# Fitting a nanobody to a helical surface

The surface we are looking at is mostly helical, with aromatic and aliphatic side chains running beside a few charged ones. It belongs to a DUF3791 domain-containing protein from Bacillota, and our binder is a nanobody. Every structure and outcome I describe is a computer prediction, judged where the two proteins meet, and nothing has been measured.

Here is the target: MSQTLQFKVFCIEQYKNKHNMTGAETMKRFKEYGVFNYLGSFFDVLHSTGAKYIVEDIDMFIAARQ

And the starting nanobody: QVQLVESGGGLVQAGDSLRLACAASGITLRRYVVGWFRQAPGKEREYIARISFSGKITYYADSVKGRYTISRDNAKNTAYLQMNSLKPEDTANYYCAAERGDADGTLEEDYDYWGQGTQVTVSS

Predicted starting complex, target first:
């Protein structure tokens, strides 16, 4: 399946660019905090809405789990 | 002790609007995904809406999409469900629920905390 994978890659790119991280560092952080499951639960809305709020939302999700 | 308390239900006419509130205590709601469910008499509980941590990403079931708006006010530790253009089919007990964002979020068992519900009755 490519839509879900494409969306996850998109989220990694947006997050890494905002935080000046590598893709590998971002992947490790997303795995550590379970970000992919969270993103999956909003997939239909998120992939149609674009990037505007996604990094802010991921930041808040990670903060809630620290 | 964690508590979610729904309010704002009542008896209204078809076409009316209602705003439900879900006030939280014992947790900081901004650290949770909030969902709304409803249960009509004799039916299973139906997932109808949820809102992300930031409050800016929302999901709605097809049955309420375009008529309902979920929102949250993290400063007041409260979530809301604005219900417009109400129909008799919307008659149900409405529940708010909170989960940590580490689950799918579409199933009852995904949610850690539940309110007791507020009844909405829409007459024709």
């Amino acid at each position: 399946m490519s839509q879900t994978l494409q969306f996850k890659v998109f989220c990694i790119e947006q997050y890494k660019n905002k935080h000046n991280m590598t893709g590998a560092e971002t992947m490790k952080r997303f795995k550590e905090y379970g970000v992919f499951n969270y993103l999956g639960s909003f997939f239909d809305v998120l992939h149609s809405t674009g990037a505007k709020y996604i990094v802010e939302d991921i930041d808040m999700f990670i903060a809630a789990r620290q | 002790q964690v508590q979610l308390v729904e309010s704002g239900g009542g008896l209204v006419q078809a076409g009316d609007s209602l705003r439900l509130a879900c006030a939280a205590s014992g947790i900081t709601l901004r650290r949770y995904v909030v969902g709304w469910f409803r249960q009509a008499p004799g039916k299973e509980r139906e997932y109808i809406a949820r809102i992300s941590f930031s409050g800016k990403i929302t999901y709605y079931a097809d049955s309420v999409k375009g008529r309902y708006t979920i929102s949250r006010d993290n400063a007041k530790n409260t979530a809301y469900l604005q219900m417009n253009s109400l129909k008799p089919e919307d008659t149900a007990n409405y529940y708010c629920a909170a989960e940590r964002g580490d689950a799918d979020g579409t199933l009852e068992e995904d949610y850690d905390y539940w309110g007791q519900g507020t009844q909405v009755t829409v007459s024709s």

Numbering is sequential along each chain, without antibody conventions. At the start, the binder's CDR2 loop covers target Y38, F42, V45, L46 and D57, with binder F53 reaching target M60 and F61. CDR1 touches target A64, and CDR3 meets target R65. Every edit is to the binder, and each variant is made from the best design so far, which I call the template.

## 1. S52→N and G55→P

In CDR2, S52 touches target F42 and hydrogen-bonds to target D57, which G55 only grazes. This variant is predicted to be neither stronger nor weaker than the template, so we keep the template. N52 bonds to target Y38 instead, and P55 meets target M60, but other hydrogen bonds disappear. Gains and losses plausibly cancel.

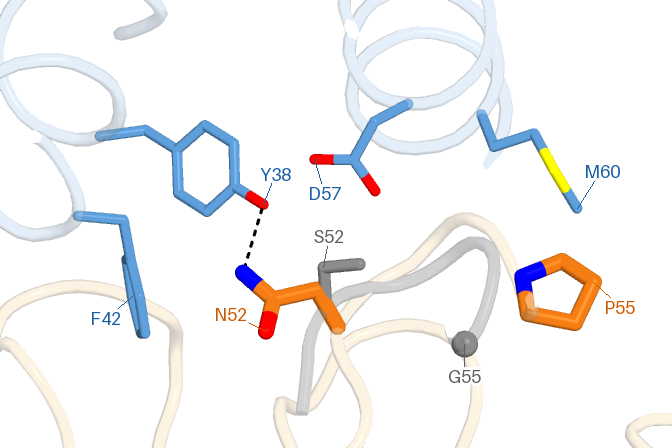
S52→N and G55→P beside target Y38, F42, D57 and M60, with old side chains gray, new ones orange and target residues blue. In every panel, a dashed line is a polar contact in that particular model; the text counts only contacts that most of the models share.

## 2. S52→V and D102→L

We return to S52, on target F42 and D57, and add CDR3's D102, which forms a salt bridge with target R65. My read of the prediction: probably a large loss in affinity. No reliable complex emerges. Both replacements are nonpolar, so lost polar pairing is a reasonable suspect.

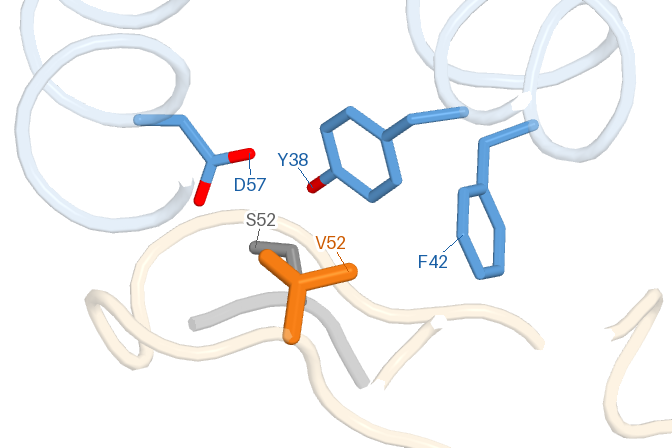
S52→V near target Y38, F42 and D57.

## 3. D104→G and T106→W

In CDR3, D104 brushes target S41, and T106 has no lasting contact. The direction for predicted binding: essentially flat, and the template stays. W106 reaches target S41, while binder R50 loses its bond to that residue's backbone. The extra bulk seems to buy little at this edge.

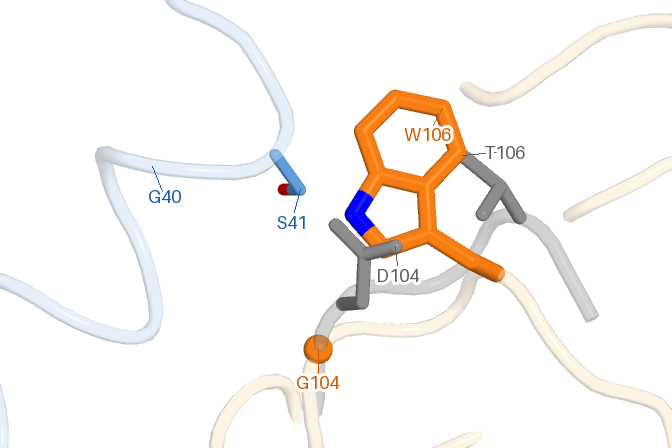
T106→W and D104→G by target G40 and S41.

## 4. V33→W and K56→Y

CDR1's V33 rests against target Y38 and F42. CDR2's K56 lies along target Y53 and pairs with target E56. The modelled variant may well bind less tightly than the template. Its placement is uncertain; tryptophan could crowd the aromatic patch, and tyrosine gives up a positive charge beside an acid.

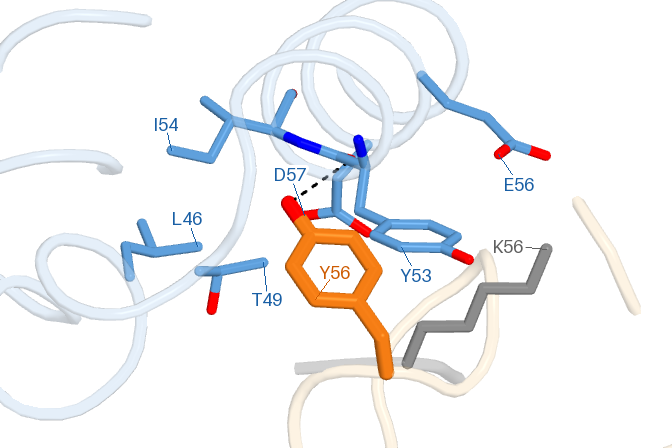
K56→Y near target Y53, E56 and D57.

## 5. G55→E and D102→V

G55 sits just by target D57, and D102 holds the salt bridge to target R65. This variant is the weaker predicted binder, with no dependable docking. Putting an acid near another acid could hurt, as could removing the arginine's partner.

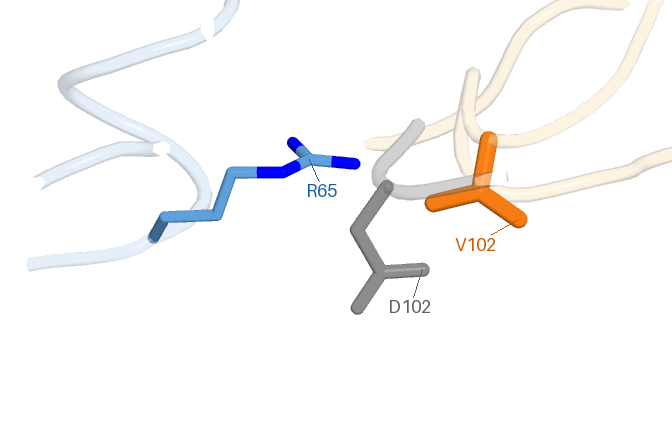
D102→V next to target R65.

## 6. S54→K and G101→L

CDR2's S54 nestles against target E56 and D57, bonding to the latter through backbone and side chain. CDR3's G101 skims target Y38 and F61. I read this as a probable large loss in computed affinity. The model cannot settle on a complex. Lysine might seem to suit those acids, but either larger side chain may simply lack room.

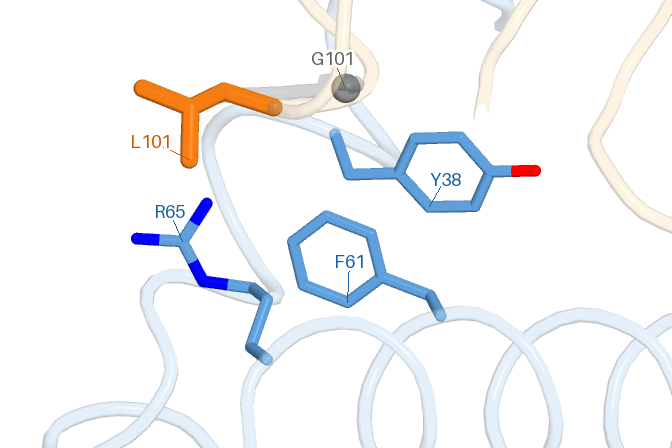
G101→L, laid onto the template's pose, with target Y38, F61 and R65.

## 7. T58→K and A103→S

T58, in CDR2, hardly reaches target V45, and A103, in CDR3, is similarly marginal at target N37 and S41. Predicted binding moves in neither direction, so neither edit is kept. Both new residues remain peripheral, which probably explains it.

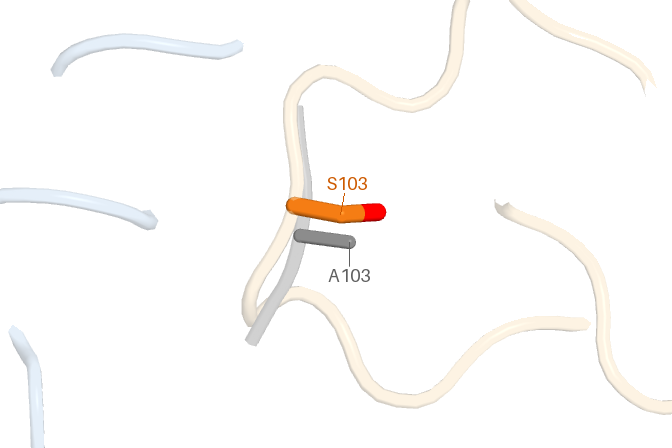
A103→S, with no target residue close enough to draw.

## 8. S52→F

Now a single edit replaces the serine that touches target F42 and bonds to target D57. Taken alone, it may well loosen predicted binding. Phenylalanine cannot make that side-chain bond, and without a trustworthy structure we cannot see whether the ring finds anything in exchange.

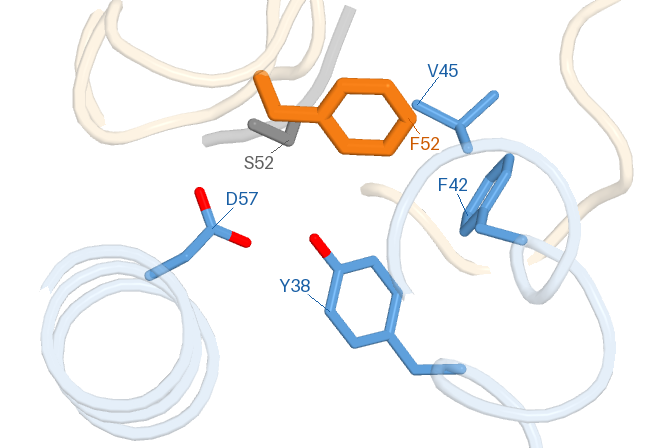
S52→F among target Y38, F42, V45 and D57.

## 9. R31→N and T58→K

CDR1's R31 leans on target A64, while T58 is at the fringe of target V45. This variant is predicted to be the stronger binder, and it becomes the template. N31 keeps the alanine contact, K58 stays marginal, and binder R30 now reaches target M60. Since T58→K was part of an unchanged result earlier, I suspect the CDR1 edit, though it is never tested alone.

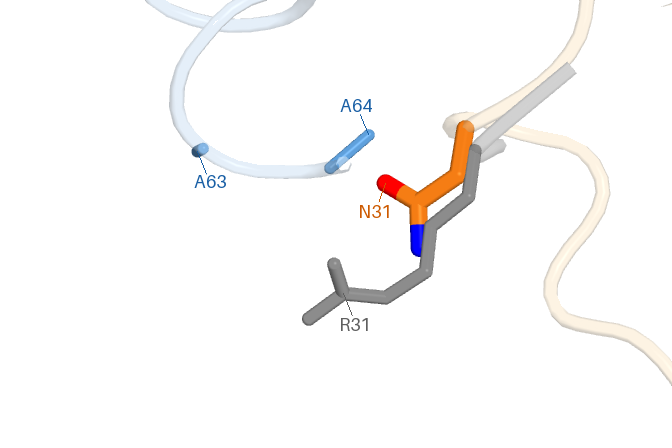
R31→N beside target A63 and A64.

## 10. A103→P

In this template, A103 only brushes target S41. My reading is a probable drop in predicted affinity. P103 hardly reaches target N37, binder R30 leaves target M60, and binder R100 loses a backbone bond to target R65. Proline's rigid ring may shift the loop while adding little contact here.

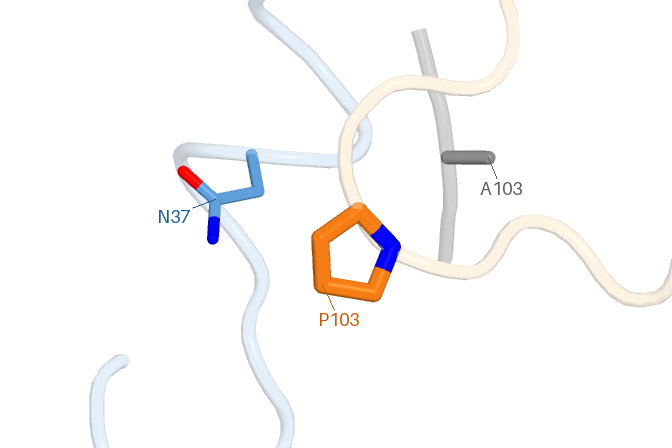
A103→P near target N37, with the old binder laid onto the new pose.

## 11. V33→L and G101→M

V33 touches target F42, and G101 lies lightly against target Y38, F61 and R65. The direction for predicted binding: steeply downward. L33 still meets target F42, and M101 engages all those neighbours of the glycine, yet binder R30 and F53 both lose target M60. Methionine may be levering the binder away, so new local contacts can mislead.

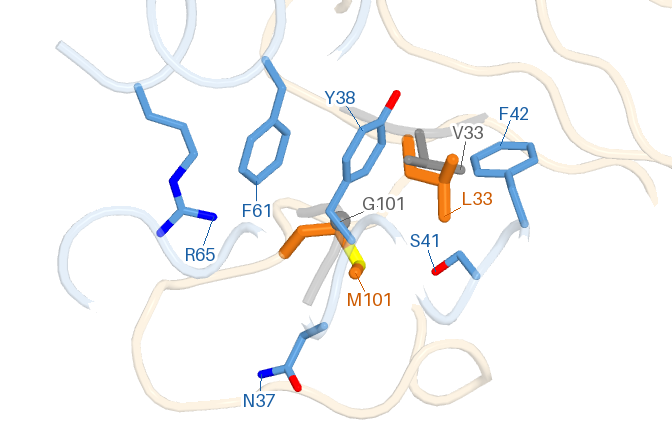
G101→M and V33→L with target Y38, F42, F61 and R65, the old binder laid onto the new pose.

## 12. I57→T

CDR2's I57 sits against target F42, V45, L46 and D57. By itself, this edit may well make modelled binding much weaker. T57 keeps the hydrophobic neighbours but loses target D57, and binder F53 loses its backbone bond to target Y38. In this template, a smaller, more polar side chain probably covers the patch less well.

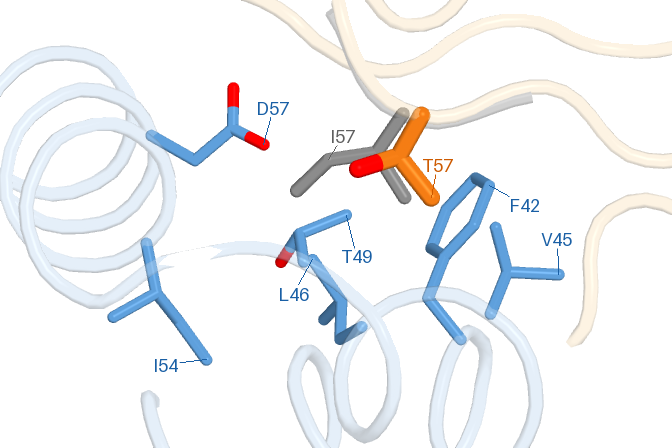
I57→T among target F42, V45, L46 and D57.

## 13. S54→Y and G101→A

S54 is hydrogen-bonded to target D57, and G101 skirts target Y38, F61 and R65. This variant is predicted to be far weaker, and no convincing arrangement appears. Both positions may be short of space, although paired edits cannot tell us which matters.

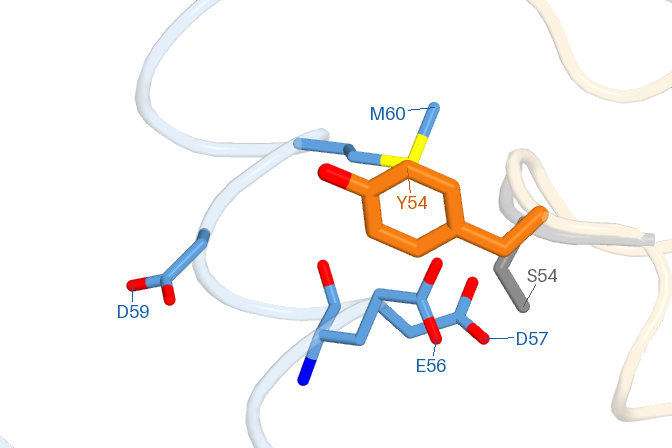
S54→Y, laid onto the template's pose, near target E56, D57 and M60.

## 14. S52→F

S52 still touches target F42 and bonds to target D57, but the template now carries N31 and K58. My read: probably a gain in predicted affinity, and we carry F52 forward. The ring lies against target Y38, S41 and F42, while binder Y59 gains target F42 and a bond to the backbone of target F43. Aromatic packing plausibly repays the lost serine bond here. The contacts do not explain why the same edit lost before; its surroundings evidently matter.

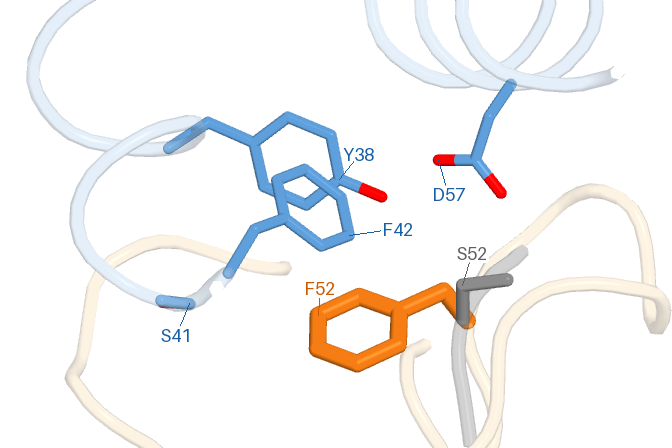
S52→F beside target Y38, S41, F42 and D57.

## 15. R30→K and K56→Y

CDR1's R30 lies on target M60, and K56 meets target Y53 and E56. For predicted binding, the direction is sharply down, with no credible complex to inspect. Both variants containing Y56 fare poorly, which casts suspicion on it, but each carries another edit.

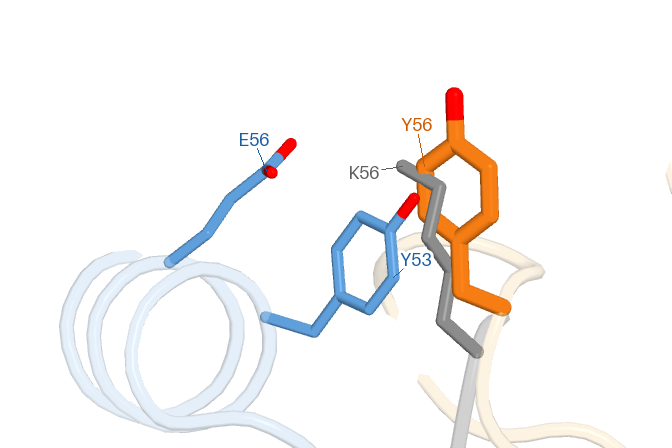
K56→Y by target Y53 and E56.

## 16. V33→L and A103→P

By now V33 has no steady partner, and A103 makes a backbone hydrogen bond to target S41. The modelled variant may well bind more tightly, and it becomes the template. L33 reaches target F42, P103 settles against target S41 and F42, and binder F52 extends to target V45 and L46. Both edits appeared in losing variants earlier. With F52 present, they may complete a hydrophobic cluster around target F42.

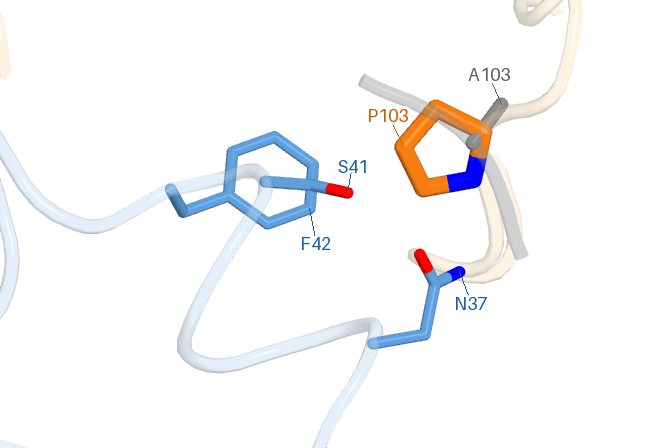
A103→P near target N37, S41 and F42.

## 17. S54→N and I57→T

S54 now only rests against target E56, while I57 touches target L46, G50, Y53 and D57. This variant is the stronger binder in the prediction, and both edits stay. N54 restores hydrogen bonding to target D57 and adds a bond to the backbone of target Y53. T57 touches target V45 and bonds to target T49, although binder K56 loses its salt bridge. Threonine was costly alone; perhaps F52 now covers the hydrophobic patch, freeing it for a polar role.

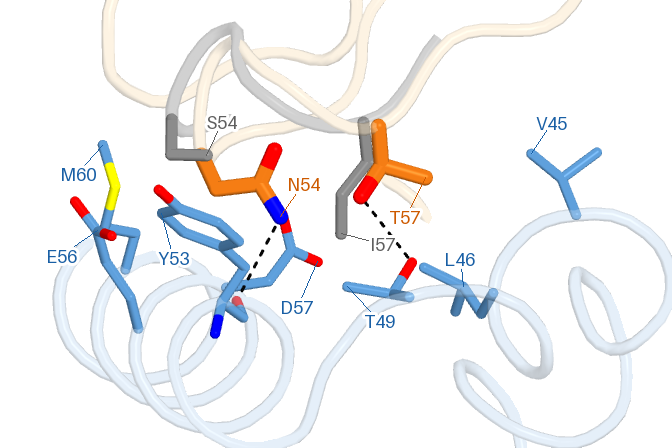
I57→T and S54→N with target V45, T49, Y53, E56 and D57.

## 18. F52→R and N54→F

F52 covers target F42, V45 and L46, and N54 bonds to target Y53 and D57. I read the result as a probable large fall in predicted affinity, with no reliable placement. The likely trouble is mismatched chemistry: a charge faces the greasy patch, and a nonpolar ring faces the acids.

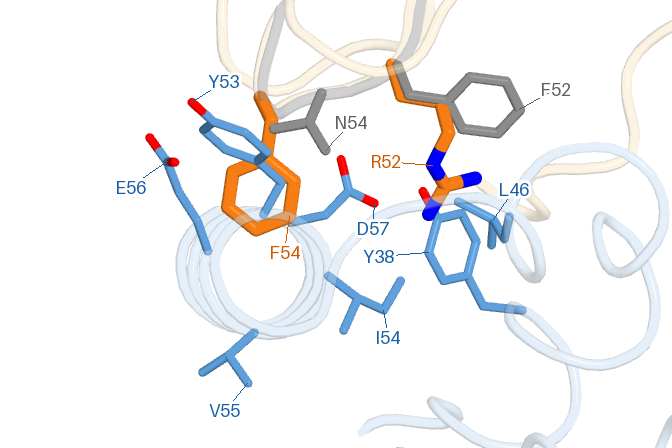
N54→F and F52→R, laid onto the template's pose, near target Y38, L46, Y53, E56 and D57.

## What the target asks of a binder

The best design is variant 17, carrying R31→N, V33→L, S52→F, S54→N, I57→T, T58→K and A103→P. It is predicted to bind far better than the start, with a confidently modelled interface.

Its sequence is: QVQLVESGGGLVQAGDSLRLACAASGITLRNYLVGWFRQAPGKEREYIARIFFNGKTKYYADSVKGRYTISRDNAKNTAYLQMNSLKPEDTANYYCAAERGDPDGTLEEDYDYWGQGTQVTVSS

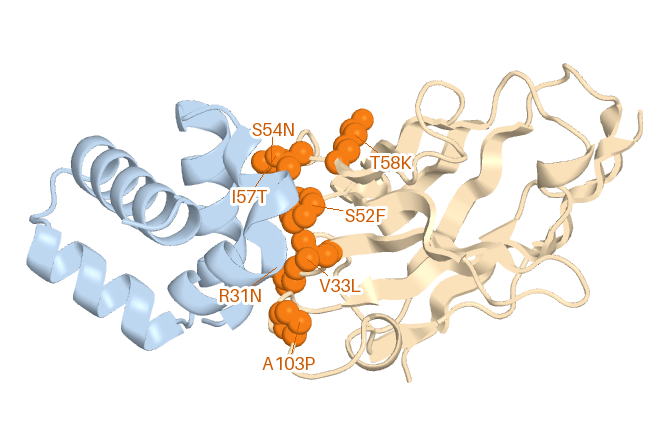
The final complex, with the target pale blue, the binder pale orange and side chains that differ from the start as orange spheres.

The predictions favor hydrophobic cover for target F42, V45 and L46, supplied by binder F52, with L33 and P103 closing around the target's phenylalanine and Y59 on its valine. Binder F53, never edited, lays its ring across target Y38, M60 and F61.

Beside that patch, they favor compact hydrogen-bonding side chains: binder N54 for target D57 and, in this setting, binder T57 for target T49. An acid at binder 102 suits target R65, and glycine looks safest at binder 101.

They discourage long or aromatic side chains at binder 54, nonpolar ones at 102, tyrosine at 56, tryptophan at 33 and arginine at 52, though all these warnings come from paired edits. Finally, they favor judging an edit in context: F52, P103 and T57 each lose on one template and belong to a gain on another.